The target is a transglycosylase SLT domain-containing protein from Bartonella: MPESFLERVAMIESKGNPNARNSKSSAGGLYQFLDSTAKQYQLNNKFDPFQATDAMARLTKNNMRYLATALGREPSQAELYLAHQQGPAGAVKLSKIPM

The starting binder is an antibody Fv: VH: EVQLVQSGAEVKKPGASVKVSCKASGYTFTSYMMHWVRQAPGQGLEWIGGIFPIVGFAKYRRKFQGRVTMTADTSTSTVYMELSSLRSEDTAVYYCTRDSVYSSPYALDYWGQGTLVTVSS VL: DVQVTQSPSSLSASVGDRVTITCRSSQSLLSKYQGNLLSWYLHKPGKAPQLLIYGASNRFSGVPDRFSGSGSGTDFTLTISSLQPEDFATYYCLQLLLRPLTFGQGTKVEIK

Every structure and binding outcome here is a computer prediction, with nothing measured in the lab. Heavy and light chain residues carry the prefixes H: and L:, target residues carry none, and numbering runs sequentially along each chain.

The site centers on a target helix, including Arg58, Lys61, Arg65, Tyr66 and Thr69, and the loop after it. H:Asp99 forms a salt bridge with Arg65, while H:Phe52 and H:Phe57 lie against Tyr66 and Thr69. The light chain meets Glu74 in the loop and sets L:Tyr33 among Met1, Pro2, Met64 and Leu80. Each round tests swaps against the baseline, the best design so far.

## Round 1

Problem: What does H:Val55Asp do in CDR-H2?

Solution: It brings a predicted gain and joins the baseline. Valine only grazes Tyr66, whereas aspartate rests against it and makes a hydrogen bond, probably suiting the tyrosine's polar hydroxyl better.

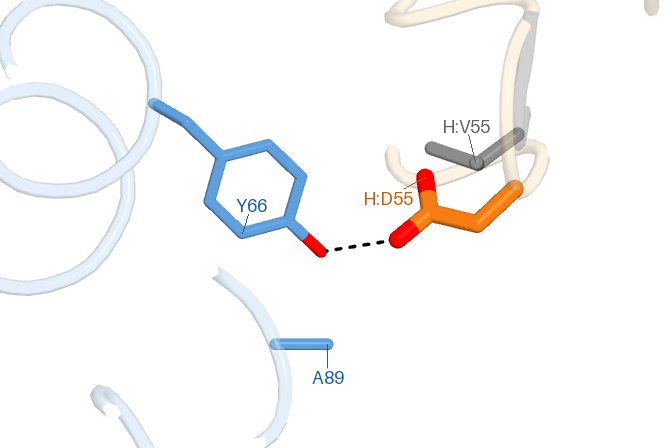
H:Val55Asp beside Tyr66 and Ala89, with the old side chain gray, the new one orange and target residues blue. These views use one predicted model apiece and draw its polar contacts as dashes; the text counts only contacts that most of the models share.

## Round 2

Problem: How does L:Ser31Asn fare in CDR-L1?

Solution: It is predicted to bind far worse. Serine hydrogen-bonds to Glu74, and the variant cannot be placed reliably. The larger amide may not fit.

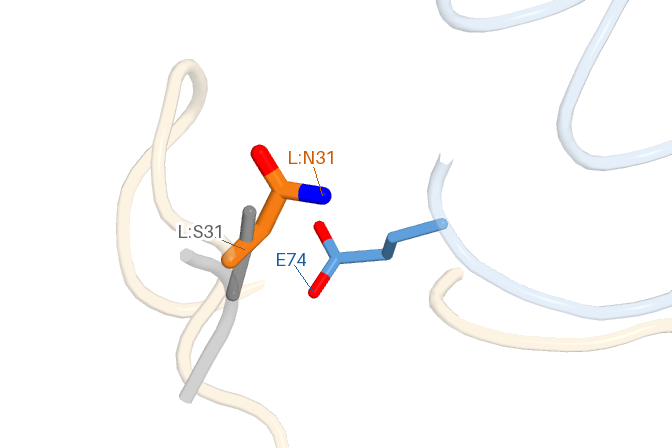
L:Ser31Asn near Glu74, overlaid on the baseline pose.

## Round 3

Problem: What follows from H:Tyr106Arg in CDR-H3?

Solution: A large predicted loss, with no dependable pose. Tyrosine lies against Lys61 and Arg65, whose positive charges plausibly repel an arginine.

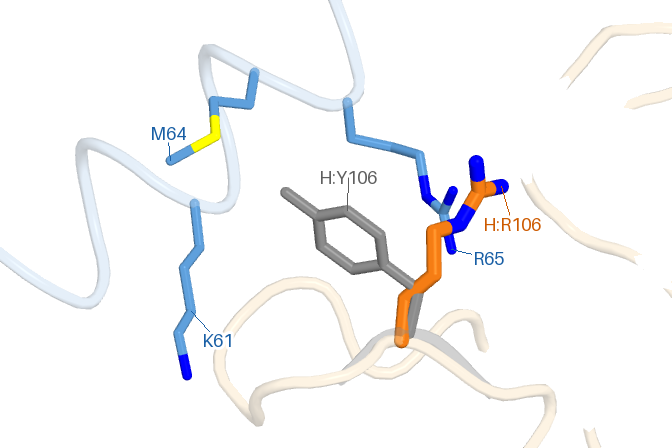
H:Tyr106Arg overlaid near Lys61, Met64 and Arg65.

## Round 4

Problem: How do H:Phe52Ile, H:Asp99His and L:Leu96Phe combine?

Solution: They come out far behind in the prediction. All three original residues touch Arg65, so its surroundings may be disrupted, but the new pose is uncertain and no single swap can be blamed.

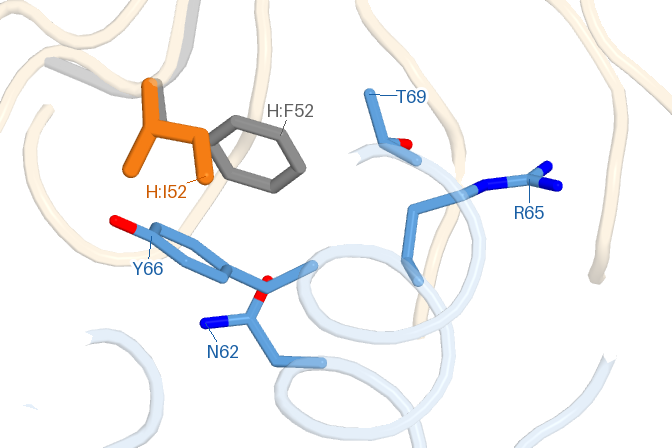
H:Phe52Ile overlaid near Arg65, Tyr66 and Thr69.

## Round 5

Problem: What about L:Leu96Tyr in CDR-L3?

Solution: It is expected to hurt badly, leaving no convincing pose. Leucine hydrogen-bonds to Arg65 through its backbone, which a bulky ring might displace.

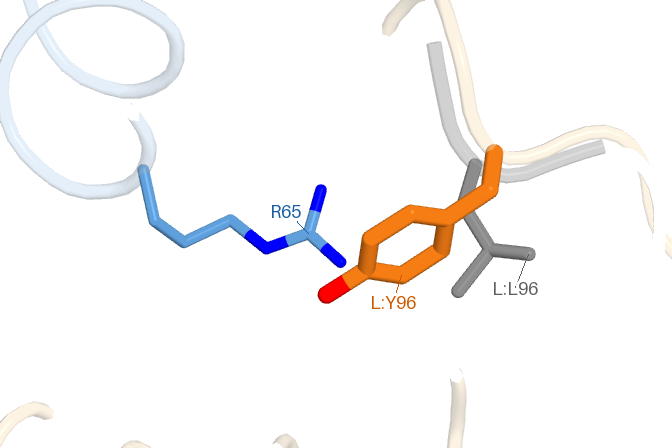
L:Leu96Tyr overlaid near Arg65.

## Round 6

Problem: What does L:Gln34Asn do in CDR-L1?

Solution: Predicted binding hardly moves, and the baseline stays. The shorter side chain only brushes Met64, where glutamine sits snugly. Hydrogen bonds elsewhere to Gln42, Glu74 and Pro75 disappear, apparently at little cost.

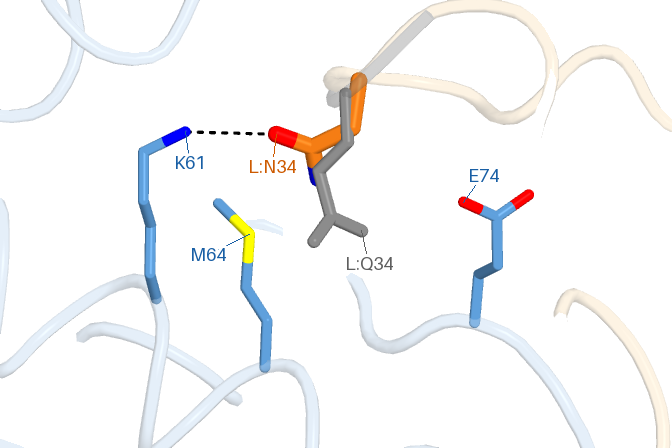
L:Gln34Asn with Lys61, Met64 and Glu74.

## Round 7

Problem: How does H:Tyr102Phe fare in CDR-H3?

Solution: It comes out about level in the prediction and is not kept. Tyrosine's hydrogen bond to Gln42 and its contact with Arg58 both go, suggesting they add little overall.

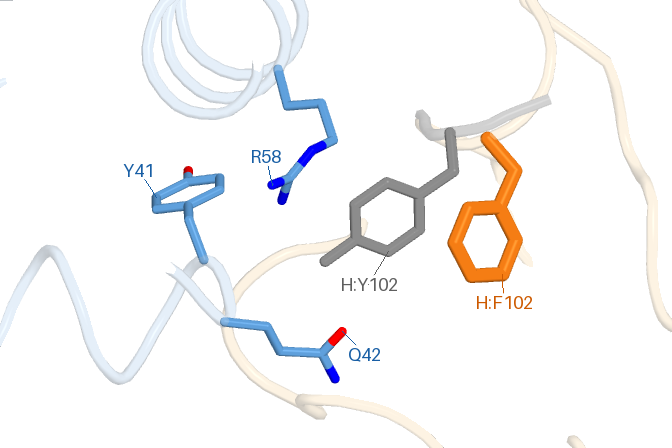
H:Tyr102Phe with Tyr41, Gln42 and Arg58.

## Round 8

Problem: What happens with H:Asp55Lys, H:Asp99Arg and L:Lys32Arg?

Solution: Together they are predicted to diminish binding sharply, and the pose becomes unreliable. The originals engage Tyr66, Arg65 and Glu74, respectively. Putting positive charge opposite Arg65 is one likely cause.

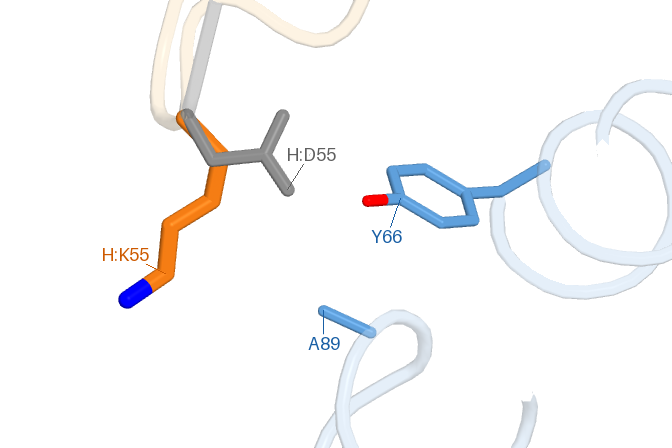
H:Asp55Lys overlaid near Tyr66 and Ala89.

## Round 9

Problem: Where do H:Ser31Arg, H:Phe52Ile and H:Ser104Glu, one in each heavy chain CDR, lead?

Solution: To a steep predicted loss. In the baseline, H:Ser31 hydrogen-bonds to the Gln40 backbone, H:Phe52 covers the helix and H:Ser104 skims Lys61. Without a trustworthy new pose, the cause stays open.

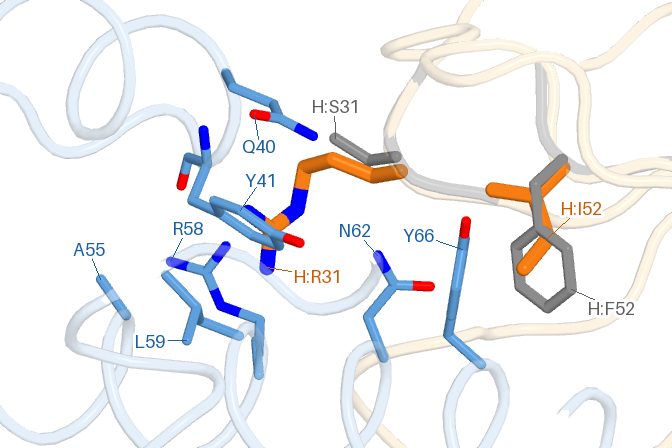
H:Phe52Ile and H:Ser31Arg overlaid near Gln40, Asn62 and Tyr66.

## Round 10

Problem: What does H:Thr28Asn do in CDR-H1?

Solution: Binding is expected to stay much the same, so threonine remains. Its contacts with Gln40 and Gln42 give way to a hydrogen bond with the Gln40 backbone, seemingly an even trade.

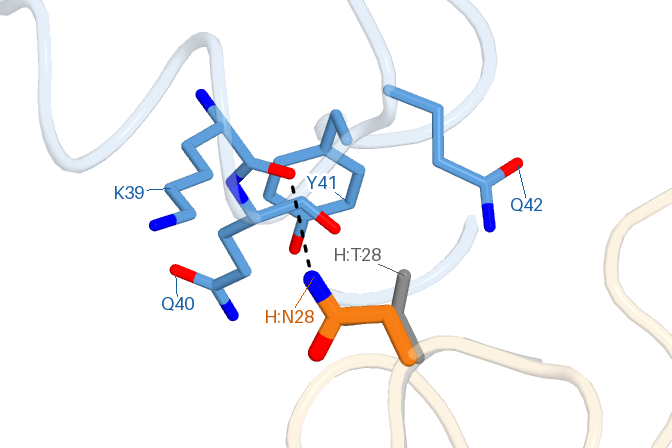
H:Thr28Asn with Gln40, Tyr41 and Gln42.

## Round 11

Problem: How do H:Phe57Tyr, H:Val101Ile and L:Ser31Tyr fare together?

Solution: The variant is predicted to bind far worse and has no clear placement. H:Phe57 touches Tyr66, Thr69 and Ala70, H:Val101 touches Arg58, and L:Ser31 meets Glu74. Every swap adds bulk, so crowding is plausible.

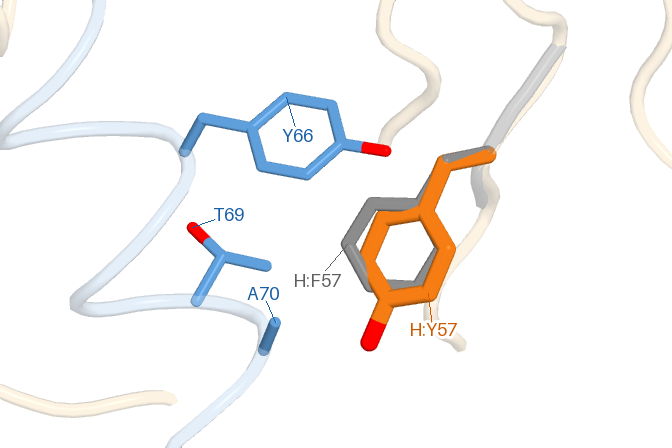
H:Phe57Tyr overlaid near Tyr66, Thr69 and Ala70.

## Round 12

Problem: What about H:Phe52Gln in CDR-H2?

Solution: It is expected to hurt greatly, and its pose is doubtful. Phenylalanine spreads across Arg65, Tyr66 and Thr69, offering a flat, nonpolar face that a flexible amide probably cannot replace.

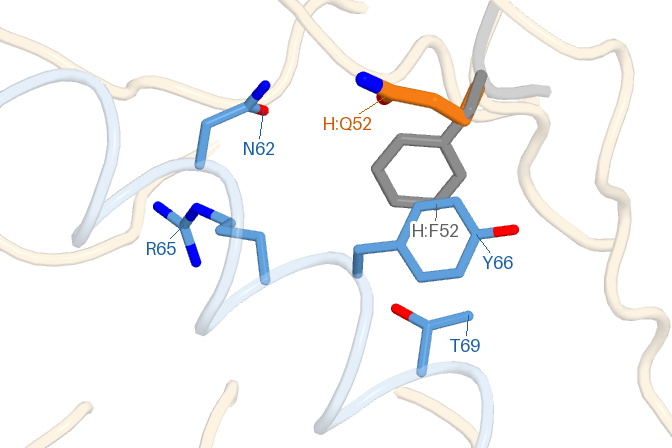
H:Phe52Gln with Arg65, Tyr66 and Thr69.

## Round 13

Problem: What follows from H:Tyr102Asn in CDR-H3?

Solution: It comes out ahead in the prediction and enters the baseline. Asparagine gives up the Gln42 hydrogen bond but still touches Arg58, while the H:Ser104 backbone gains a hydrogen bond to Lys61. The loop may be settling more favorably.

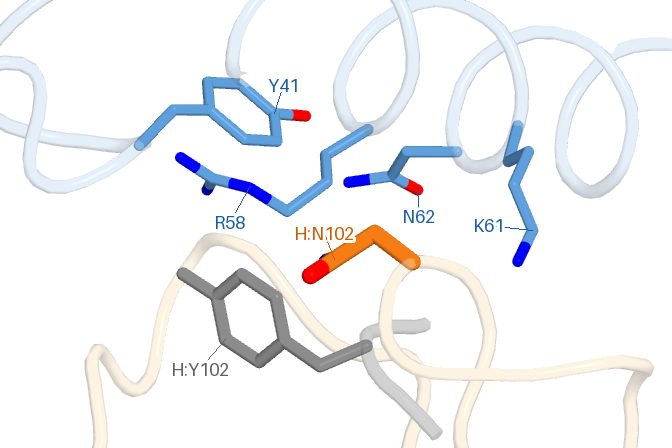
H:Tyr102Asn near Arg58 and Lys61, with the old binder overlaid on the new pose.

## Round 14

Problem: What happens with H:Asp99Glu, H:Asn102Trp and L:Arg99Pro, in CDR-H3 and CDR-L3?

Solution: The trio is predicted to boost binding and is carried forward. Glutamate keeps the Arg65 salt bridge, and tryptophan reaches beyond Arg58 to Tyr41 and Asn62. Proline still touches Thr69, losing a hydrogen bond there but removing a positive charge near Arg65. Next door, L:Leu98 gains contact with Gly72 and Arg73. Broader packing and less repulsion could both contribute, though their effects cannot be separated.

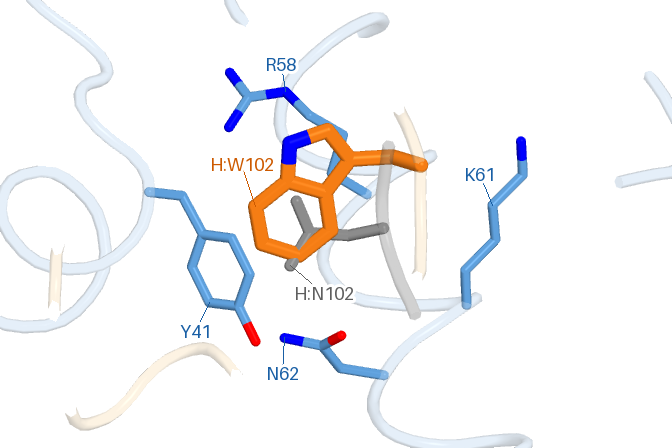
H:Asn102Trp with Tyr41, Arg58 and Asn62.

## Round 15

Problem: How do H:Trp102Tyr, H:Tyr106Trp and L:Leu30Val combine?

Solution: The prediction is roughly a tie, so the baseline holds. H:Tyr102 keeps Tyr41 and Arg58 but misses Asn62. H:Trp106 trades a hydrogen bond to the Lys61 backbone for wider packing, perhaps compensating. L:Val30, like leucine, only grazes Glu74.

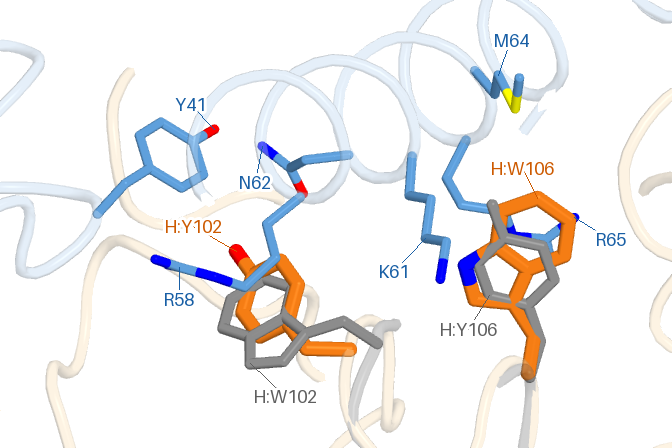
H:Trp102Tyr and H:Tyr106Trp with Tyr41, Arg58, Lys61 and Arg65.

## Round 16

Problem: What does H:Glu99Arg do in CDR-H3?

Solution: It causes a large predicted loss, with no reliable pose. This isolates the charge reversal opposite Arg65, where repulsion probably replaces the salt bridge.

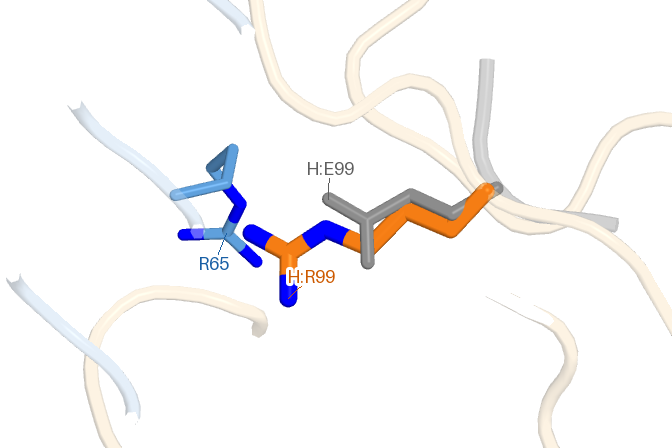
H:Glu99Arg overlaid near Arg65.

## Round 17

Problem: How does H:Tyr106Leu fare in CDR-H3?

Solution: Predicted binding is about unchanged, and tyrosine stays. Leucine still leans on Arg65, although the Lys61 hydrogen bond goes, as does the contact between H:Trp102 and Asn62. Uncharged bulk seems sufficient here.

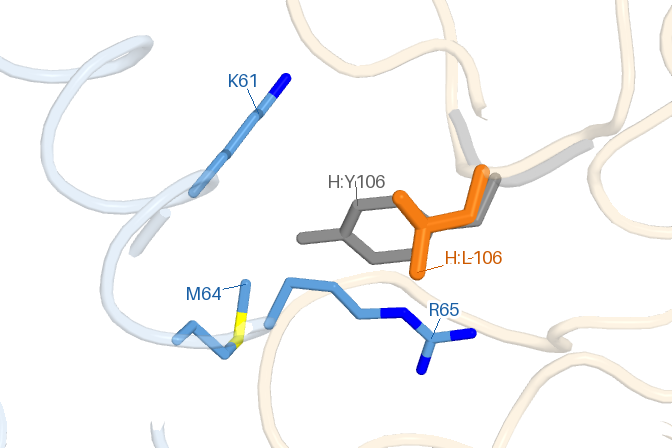
H:Tyr106Leu with Lys61, Met64 and Arg65.

## Round 18

Problem: What happens with H:Glu99Trp, L:Tyr33Trp and L:Gln34Trp?

Solution: They fall far behind in the prediction. H:Trp99 touches Arg65 but cannot form a salt bridge. L:Trp33 keeps its nonpolar neighbors but loses the hydrogen bond to the Pro75 backbone, and heavy chain hydrogen bonds to Gln42 and Asn62 also vanish. L:Trp34 adds packing along the helix, apparently too little to offset the lost polar contacts.

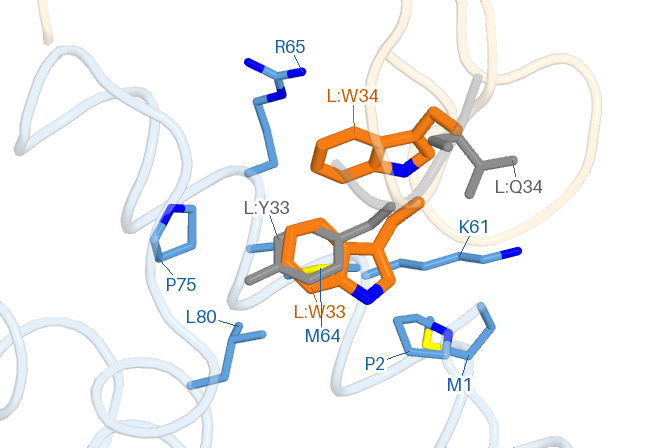
L:Tyr33Trp and L:Gln34Trp with Met1, Met64, Arg65 and Pro75.

## What this target wants

The best of the series is the round 14 design, predicted to bind far better than the start: VH: EVQLVQSGAEVKKPGASVKVSCKASGYTFTSYMMHWVRQAPGQGLEWIGGIFPIDGFAKYRRKFQGRVTMTADTSTSTVYMELSSLRSEDTAVYYCTRESVWSSPYALDYWGQGTLVTVSS VL: DVQVTQSPSSLSASVGDRVTITCRSSQSLLSKYQGNLLSWYLHKPGKAPQLLIYGASNRFSGVPDRFSGSGSGTDFTLTISSLQPEDFATYYCLQLLLPPLTFGQGTKVEIK

It differs from the start by H:Val55Asp, H:Asp99Glu, H:Tyr102Trp and L:Arg99Pro.

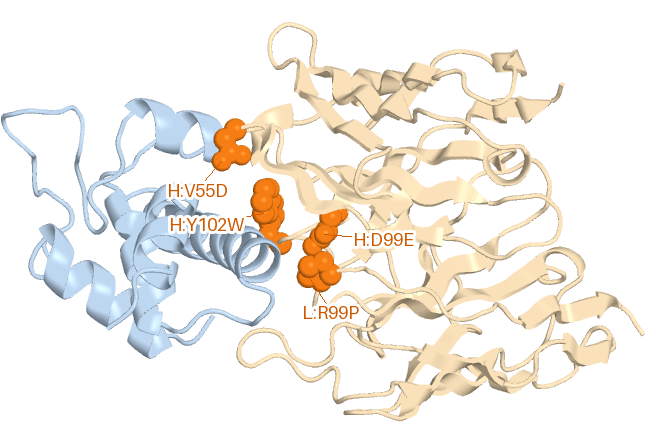
The final complex, with the target pale blue, the binder pale orange and changed side chains as orange spheres.

The predictions favor an interface built around Arg65, with an acid, H:Asp99 or H:Glu99, as its partner. Beside it they favor the aromatic face of H:Phe52 on the helix and a hydrogen bond from H:Asp55 to Tyr66. The best design also retains H:Phe57 on the helix, L:Tyr33 in the nonpolar patch and a small L:Ser31 beside Glu74.

Other positions are more forgiving. H:Tyr106 can give way to leucine, another uncharged packing residue. H:Trp102 covers Tyr41, Arg58 and Asn62, though asparagine also does well there and tryptophan's own contribution is never isolated.

The predictions disfavor positive charge facing Arg65 or Lys61, loss of the H:Phe52 ring, a larger residue in place of L:Ser31, and an aromatic in place of L:Leu96.